Nanobody design against a DUF952 domain-containing protein

Target, a DUF952 domain-containing protein from Cyanophyceae: MALIFHIAERSQWQAAEADGVYQHPSLQTEGFIHCSTAEQVVWVANSFFRGQQGLVLLGIDSEQLGETLRYDEVEGVGAFPHVYGPIACDAVVQVLQFEPDADGTFALPSEVLSFEF

Starting nanobody (VHH): QVQLQESGGGLVQAGGSLRLSCAASGRTSSIAISGWFRQAPGKEREFVAAILSINGSTYDADSVKGRFAISRDNAKNTVYLQMNSLKPEDTAVYYCAAKTRSISGGRQPTESYWGQGTQVTVSS

Structure prediction before any mutation:
Amino acid sequence: MALIFHIAERSQWQAAEADGVYQHPSLQTEGFIHCSTAEQVVWVANSFFRGQQGLVLLGIDSEQLGETLRYDEVEGVGAFPHVYGPIACDAVVQVLQFEPDADGTFALPSEVLSFEF
Amino acid sequence: QVQLQESGGGLVQAGGSLRLSCAASGRTSSIAISGWFRQAPGKEREFVAAILSINGSTYDADSVKGRFAISRDNAKNTVYLQMNSLKPEDTAVYYCAAKTRSISGGRQPTESYWGQGTQVTVSS
């Protein structure tokens, strides 16, 4: 199982569980949902989510995403997994609490590394 | 393809120290995450430590925090696990692992590679 990750608001994930499908506004604005590999998660969190509370880290089985998954080059940073469609909740195999430390920065939850290999 | 070979295991008295090495060969530039896992007889494999290639950040399991340290020598394509203040509970087979990064334009996720393992035995 090869995981990719998405940082989500807890309330948006809870609503998605009721619907069976997770959607994000970026589908409308950019055409895809932003995801990360385990190596990329902390950089993304600290670049764009610093200090934000009420987040969860979704671990997604990339093998269940089919043709919607593409790895797109982000200049100067690397190839990022982008999901060109809604994500079925059945593809989400981990839901981890993802809260910043007291200084507002994030660390990778150890559960990610335990499951990643 | 990436190949991993552990070395440095052995028998050590409680309170002692040991340094494990994991030499990587093959397509080593594709490695995104390197790590150490361990498995004691009759138990599940457990995470010990990891280091990210992009920035050298390290992560340790709570059970070894403050006693073990992962490090990397990029010139030698080798990852180390420094193990201090060893306890009998640290007795296990230690496995080196590597996870490769994704390639732009592909659909294939990252891949995982494992070494054969090296035995560490801590006597009381």
């Amino acid at each position: 199982m090869a995981l990719i990750f998405h940082i989500a608001e807890r309330s948006q994930w809870q609503a998605a569980e009721a619907d069976g499908v997770y959607q994000h506004p970026s589908l409308q604005t950019e055409g895809f949902i932003h995801c990360s590999t385990a190596e990329q998660v902390v950089w993304v969190a600290n670049s764009f989510f610093r200090g934000q509370q009420g987040l969860v880290l979704l671990g997604i089985d990339s093998e269940q995403l089919g043709e919607t998954l593409r790895y797109d080059e982000v200049e100067g940073v690397g190839a990022f997994p982008h999901v060109y469609g809604p994500i079925a909740c059945d593809a989400v195999v981990q839901v981890l609490q993802f809260e910043p430390d007291a200084d507002g920065t994030f660390a990778l939850p150890s559960e990610v590394l335990s499951f990643e290999f | 393809q990436v190949q991993l070979q552990e070395s440095g295991g052995g028998l050590v008295q409680a309170g002692g120290s040991l340094r494990l090495s994991c030499a990587a060969s093959g397509r080593t530039s594709s490695i995104a995450i390197s790590g150490w896992f361990r498995q004691a007889p009759g138990k599940e494999r457990e995470f010990v430590a990891a280091i990210l290639s992009i920035n050298g950040s390290t992560y340790d399991a709570d059970s070894v925090k403050g006693r073990f340290a992962i490090s990397r020598d990029n010139a030698k394509n080798t990852v180390y696990l420094q193990m201090n203040s060893l306890k009998p509970e640290d007795t296990a087979v230690y496995y080196c692992a590597a996870k490769t990064r994704s390639i732009s334009g592909g659909r294939q996720p990252t891949e995982s590679y494992w070494g054969q393992g090296t035995q560490v035995t801590v006597s009381s």

The site comprises the target's helical residues around Glu39 and Trp43, strand residues including Tyr71 and Ala79, and the C-terminal stretch from Leu108 to Phe117. Numbering is sequential along each chain and follows no antibody scheme. All structures are computed, and outcomes reflect predicted interface quality, not measured affinity. Each trial mutates the incumbent, the best nanobody so far. The starting design cannot be placed confidently on the target.

Trial 1. Ile33→Leu + Arg101→Gln lowers predicted affinity. The pair changes a hydrophobic side chain's branching in CDR1 and removes a positive charge from CDR3. Neither design has a reliable pose, so contacts offer no explanation.

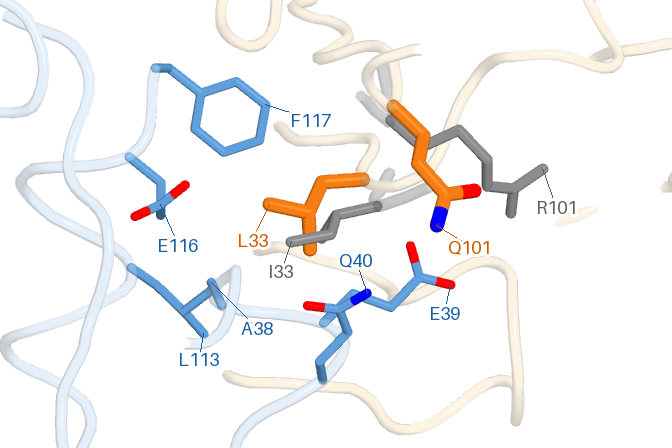
Ile33→Leu + Arg101→Gln near target Glu39, Leu113, Glu116 and Phe117, with old side chains gray, new ones orange and target residues blue. These views use one predicted model apiece and draw its polar contacts as dashes; a bond that most other predictions lack is treated as absent in the text.

Trial 2. Gly105→Thr + Ser112→Arg is predicted to be damaging. Both mutations add bulk to CDR3, and one adds charge. The pose remains uncertain, and their effects cannot be separated.

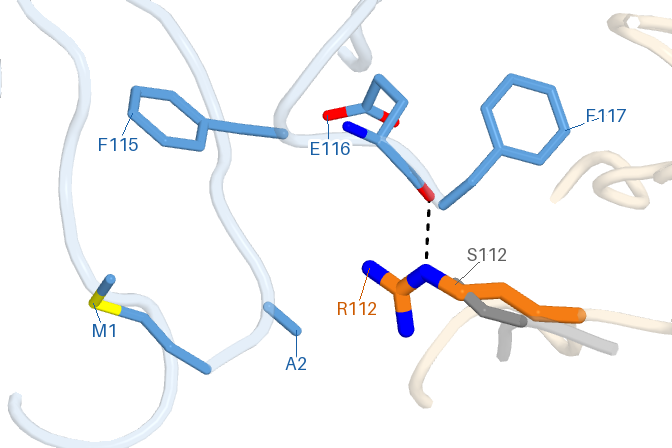
Ser112→Arg with target Met1, Ala2, Phe115, Glu116 and Phe117.

Trial 3. With Arg107→Tyr, predicted affinity is lower. An aromatic ring replaces a flexible, charged CDR3 side chain, but there is still no dependable pose to interpret.

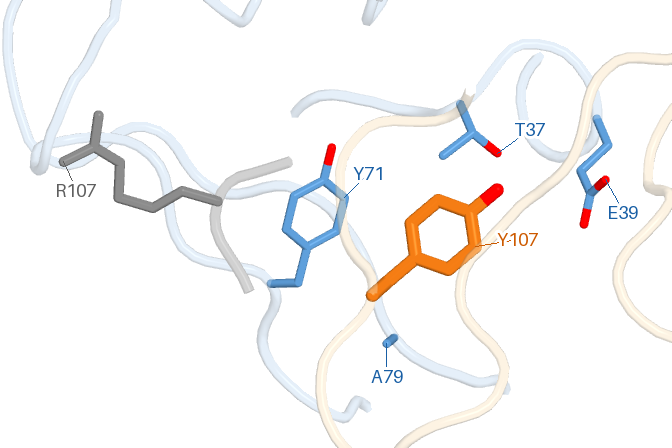
Arg107→Tyr with target Thr37, Glu39, Tyr71 and Ala79, the old binder overlaid on the new pose.

Trial 4. Asn55→Asp raises predicted affinity, and the variant becomes the incumbent. The nanobody now has a defined pose. The new CDR2 carboxylate makes no consistent contact with the target, however, so no direct interaction explains the gain.

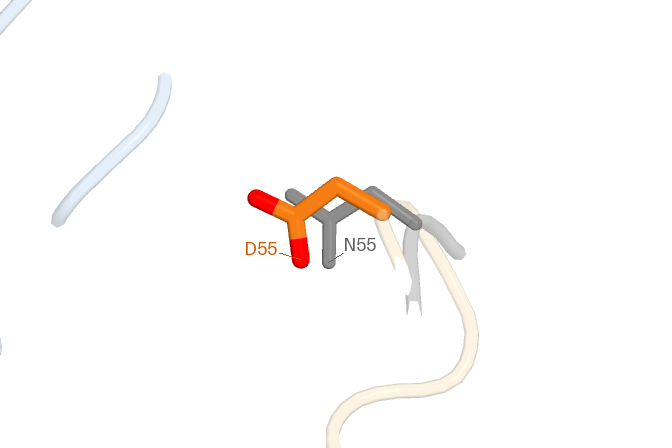
Asn55→Asp, with no target residue near enough to draw.

Trial 5. For Leu52→Arg + Tyr59→Ala, predicted affinity falls sharply, and the pose becomes uncertain. In the incumbent's CDR2, Tyr59 rests against target Leu108 and Leu113, while Leu52 has no steady contact. Removing the ring, introducing the charge, or both could be responsible.

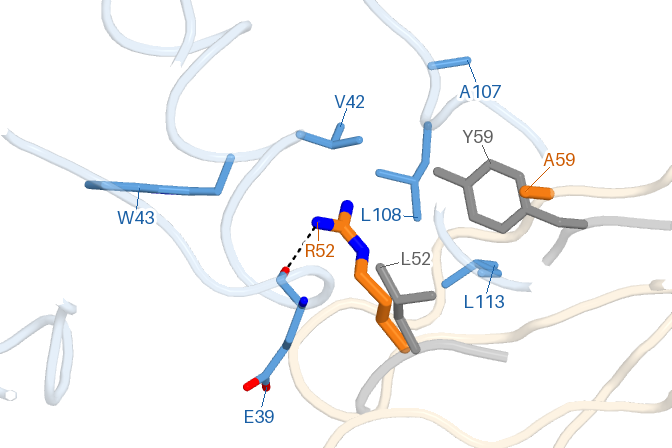
Leu52→Arg + Tyr59→Ala with target Glu39, Val42, Trp43, Leu108 and Leu113.

Trial 6. Gly106→Leu is predicted to be tolerated, with little net change, and is not kept. The CDR3 glycine forms a backbone-to-backbone hydrogen bond with target Tyr71, which leucine only grazes. Binder Ser104 loses its packing on target Glu73, and binder Arg107 its hydrogen bond to the target Gly66 backbone. New packing of binder Pro109 on target Tyr71 may compensate.

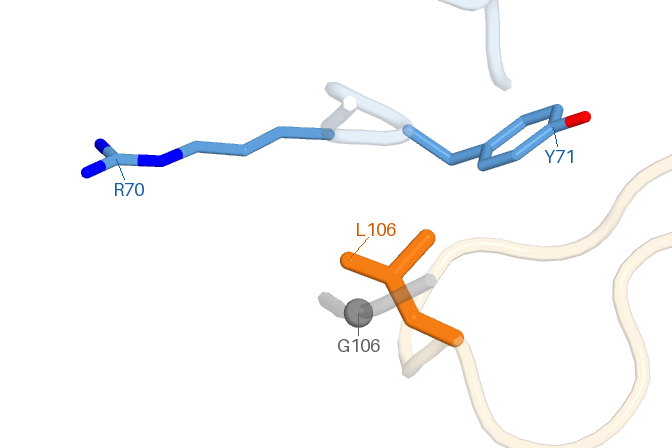
Gly106→Leu with target Arg70 and Tyr71.

Trial 7. Predicted affinity falls with Arg101→Tyr + Ile103→Val, both in CDR3. Arginine only brushes target Glu39, whereas tyrosine packs against target Thr37 and hydrogen-bonds to target Glu116. Valine, like isoleucine, just reaches target Tyr71 and Ala79. Binder Ser102 and Gly105 lose their contacts with target Tyr71, as does binder Ser104 with target Glu73, which may outweigh tyrosine's gains.

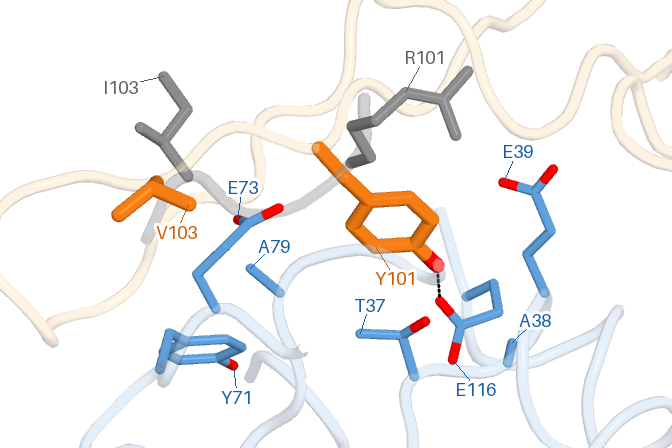
Arg101→Tyr + Ile103→Val with target Thr37, Glu39, Tyr71, Ala79 and Glu116.

Trial 8. Ser104→Asn is predicted to be damaging. This CDR3 serine lies against target Glu73 and hydrogen-bonds to its backbone. The variant has no reliable pose, perhaps because the larger amide cannot fit the same arrangement.

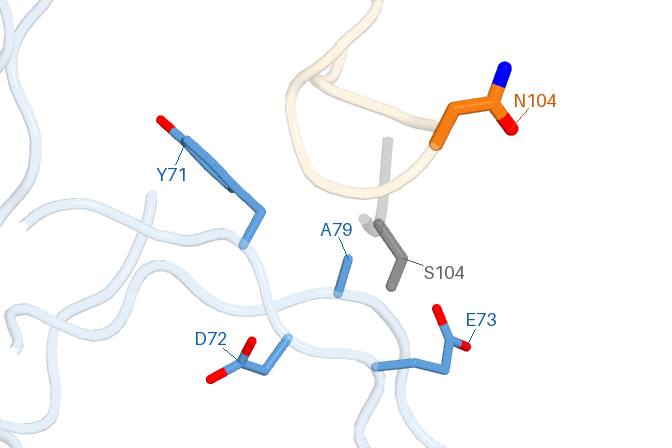
Ser104→Asn with target Tyr71, Asp72, Glu73 and Ala79.

Trial 9. Ser34→Lys leaves predicted affinity essentially unchanged, and the incumbent stays. The CDR1 serine skims target Phe117 and lysine finds no lasting partner, suggesting that this side chain contributes little.

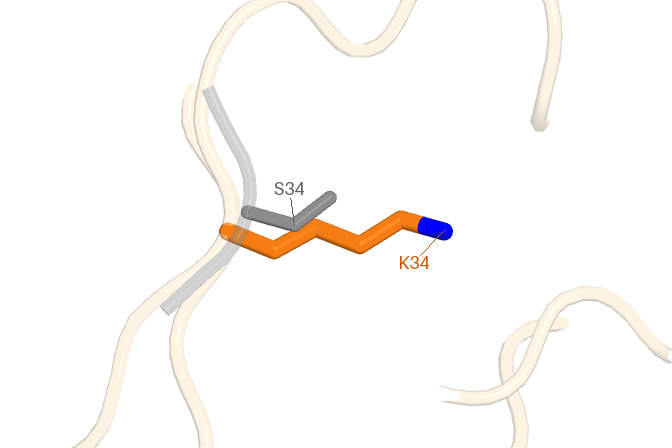
Ser34→Lys, with no target residue within drawing range.

Trial 10. With Leu52→Ser, predicted affinity is much lower, and confidence in the pose is lost. Leu52 has no steady target contact, so contacts do not explain this. Its hydrophobic bulk may support the shape of CDR2, which would also fit the result with arginine in trial 5.

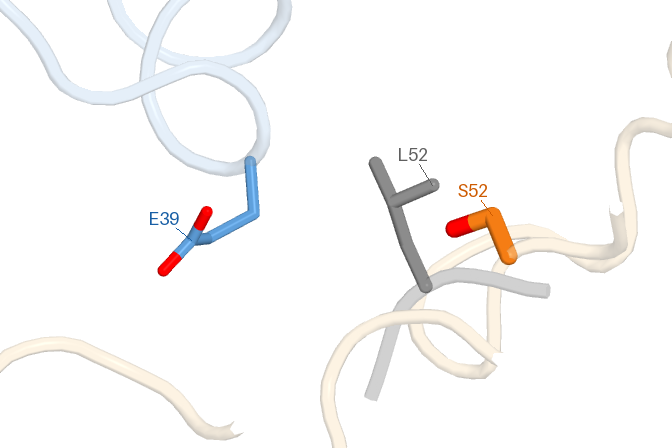
Leu52→Ser with target Glu39.

Trial 11. Ala50→Asp is predicted to be severely damaging. This CDR2 alanine packs against target Leu113, and the variant cannot be placed confidently. The likely cost is burying a carboxylate against a hydrophobic side chain.

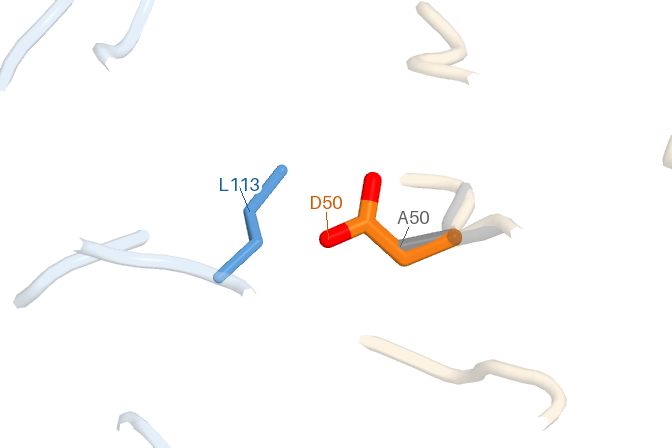
Ala50→Asp with target Leu113, the variant overlaid on the earlier design's pose.

Trial 12. Tyr59→Gln is predicted to be advantageous and is carried forward. Tyrosine packs against target Leu108 and Leu113. Glutamine instead hydrogen-bonds to the backbone of target Leu108, Pro109 and Leu113, and packs on target Ser110 and Leu113. Its flexible amide probably satisfies backbone groups that the ring cannot.

Nearby contacts shift as well. Binder Ile33 trades target Glu39 for Glu116, binder Leu52 replaces binder Phe47 against target Leu113, and binder Lys99 loses its salt bridge to target Glu116.

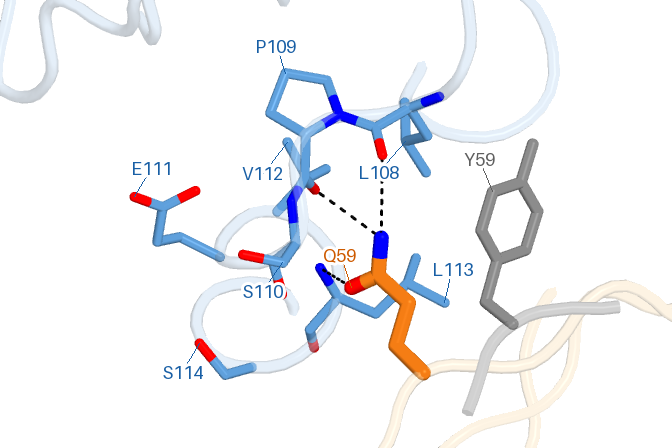
Tyr59→Gln with target residues Leu108 through Ser114.

Trial 13. Ile33→Asp causes a large fall in predicted affinity and leaves the pose uncertain. The CDR1 isoleucine sits against target Leu113, Glu116 and Phe117. Aspartate plausibly suits this pocket poorly, giving up hydrophobic packing and bringing negative charge beside a glutamate.

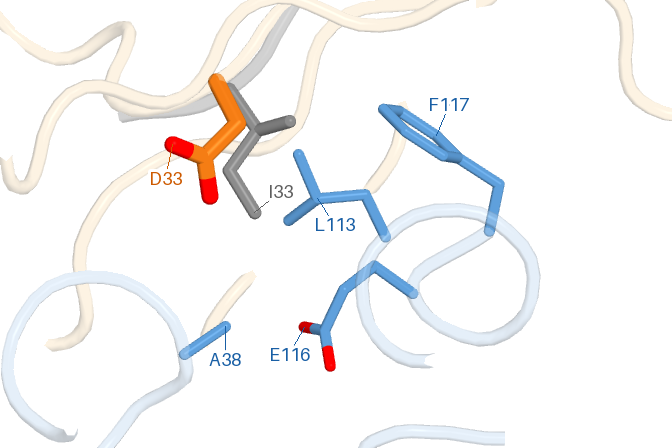
Ile33→Asp with target Leu113, Glu116 and Phe117, the variant overlaid on the earlier design's pose.

Trial 14. With Ile103→Val + Pro109→Glu, predicted affinity rises, and both CDR3 mutations join the incumbent. Valine packs against target Tyr71 and Ala79, which isoleucine hardly reaches. Glutamate gives up proline's packing on target Ala2 and finds no steady partner, while binder Gln108 gains a hydrogen bond to target Tyr71. The loop may be settling closer to this tyrosine. Neither mutation earns the credit alone, and the same valine makes only marginal contact in trial 7.

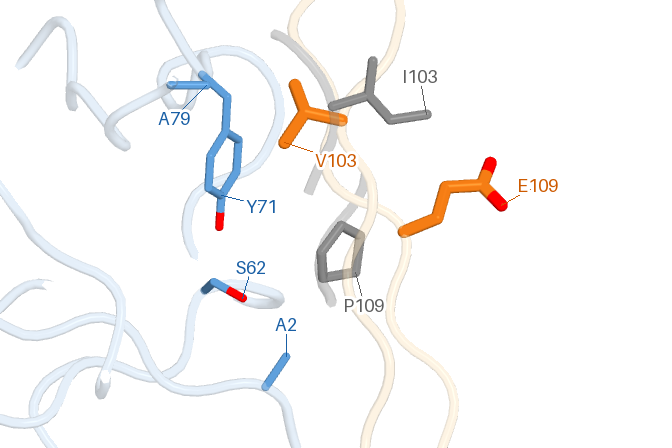
Ile103→Val + Pro109→Glu with target Ala2, Ser62, Tyr71 and Ala79.

Trial 15. Ser112→Ala is predicted to be tolerated but brings no clear gain and is not kept. The CDR3 serine lightly touches target Glu116 and Phe117, and alanine only the latter. The hydroxyl appears dispensable.

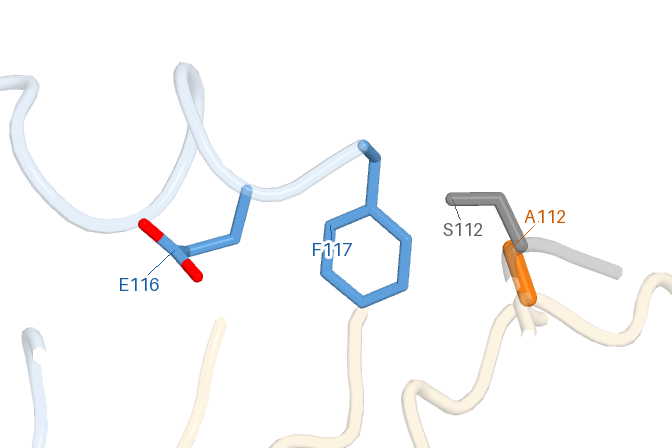
Ser112→Ala with target Glu116 and Phe117.

Trial 16. Predicted affinity is higher with Leu52→Val, which enters the incumbent. Both CDR2 side chains pack against target Glu39 and Leu113. Binder Ala32 and Ile33 gain packing on target Glu39 as binder Arg101 loses it, and binder Phe47 reaches target Glu111. Valine may allow a closer fit while keeping the hydrophobic character that serine and arginine lack.

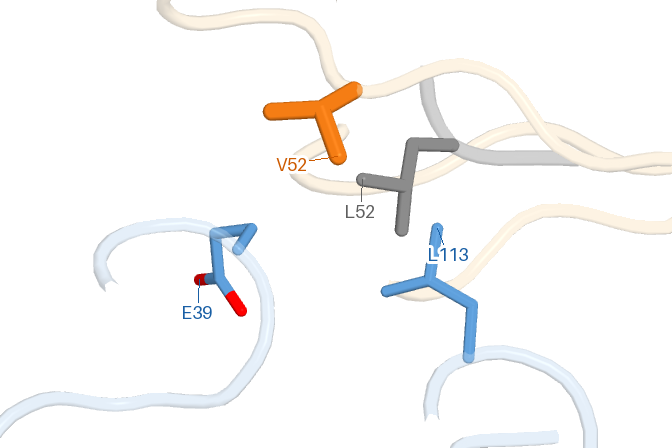
Leu52→Val with target Glu39 and Leu113.

Trial 17. Gly35→Leu lowers predicted affinity steeply. The CDR1 glycine only grazes target Phe117, while leucine packs against target Ser114 and Phe117. Binder Ile33, however, loses target Glu116 and Phe117. The added bulk probably fills space that the target's C-terminus needs.

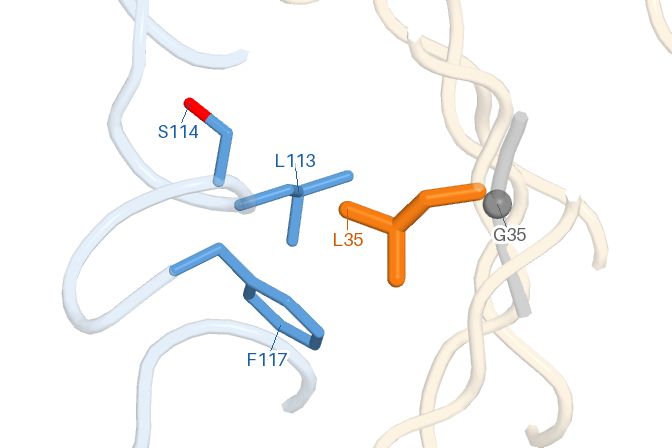
Gly35→Leu with target Leu113, Ser114 and Phe117.

The best design overall comes from trial 16 and carries Leu52→Val + Asn55→Asp + Tyr59→Gln + Ile103→Val + Pro109→Glu. Its predicted affinity is far higher than that of the start, and its interface is modelled with confidence.

Final nanobody: QVQLQESGGGLVQAGGSLRLSCAASGRTSSIAISGWFRQAPGKEREFVAAIVSIDGSTQDADSVKGRFAISRDNAKNTVYLQMNSLKPEDTAVYYCAAKTRSVSGGRQETESYWGQGTQVTVSS

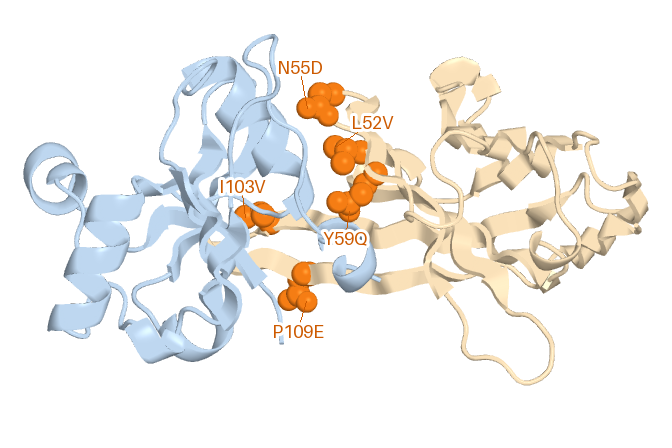
The final complex, with the target pale blue, the binder pale orange and side chains that differ from the start as orange spheres.

The predictions favor a binder that cradles the target's C-terminus with hydrophobic side chains. Binder Ile33, Ala97 and the framework's Phe37 and Trp114 surround target Phe117, with binder Gly35 leaving room. Target Leu113 is best met by compact nonpolar residues, here binder Ala50 and Val52.

Around this core, the favored contacts are largely polar. Binder Gln59 hydrogen-bonds along the backbone of target Leu108, Pro109, Ser110, Val112 and Leu113, and in the final model binder Asp55 bonds to the target Trp43 backbone. Positive side chains complement the target's acids, with binder Lys99 pairing with Glu116 and binder Arg101 with both Glu39 and Glu116. CDR3 holds target Tyr71 through Val103 packing and hydrogen bonds from Gln108 and the Gly106 backbone.

The predictions disfavor aspartate at binder positions 33 and 50, serine at 52, asparagine in place of Ser104, and bulk at 35, where new contacts come at the expense of those made by binder Ile33.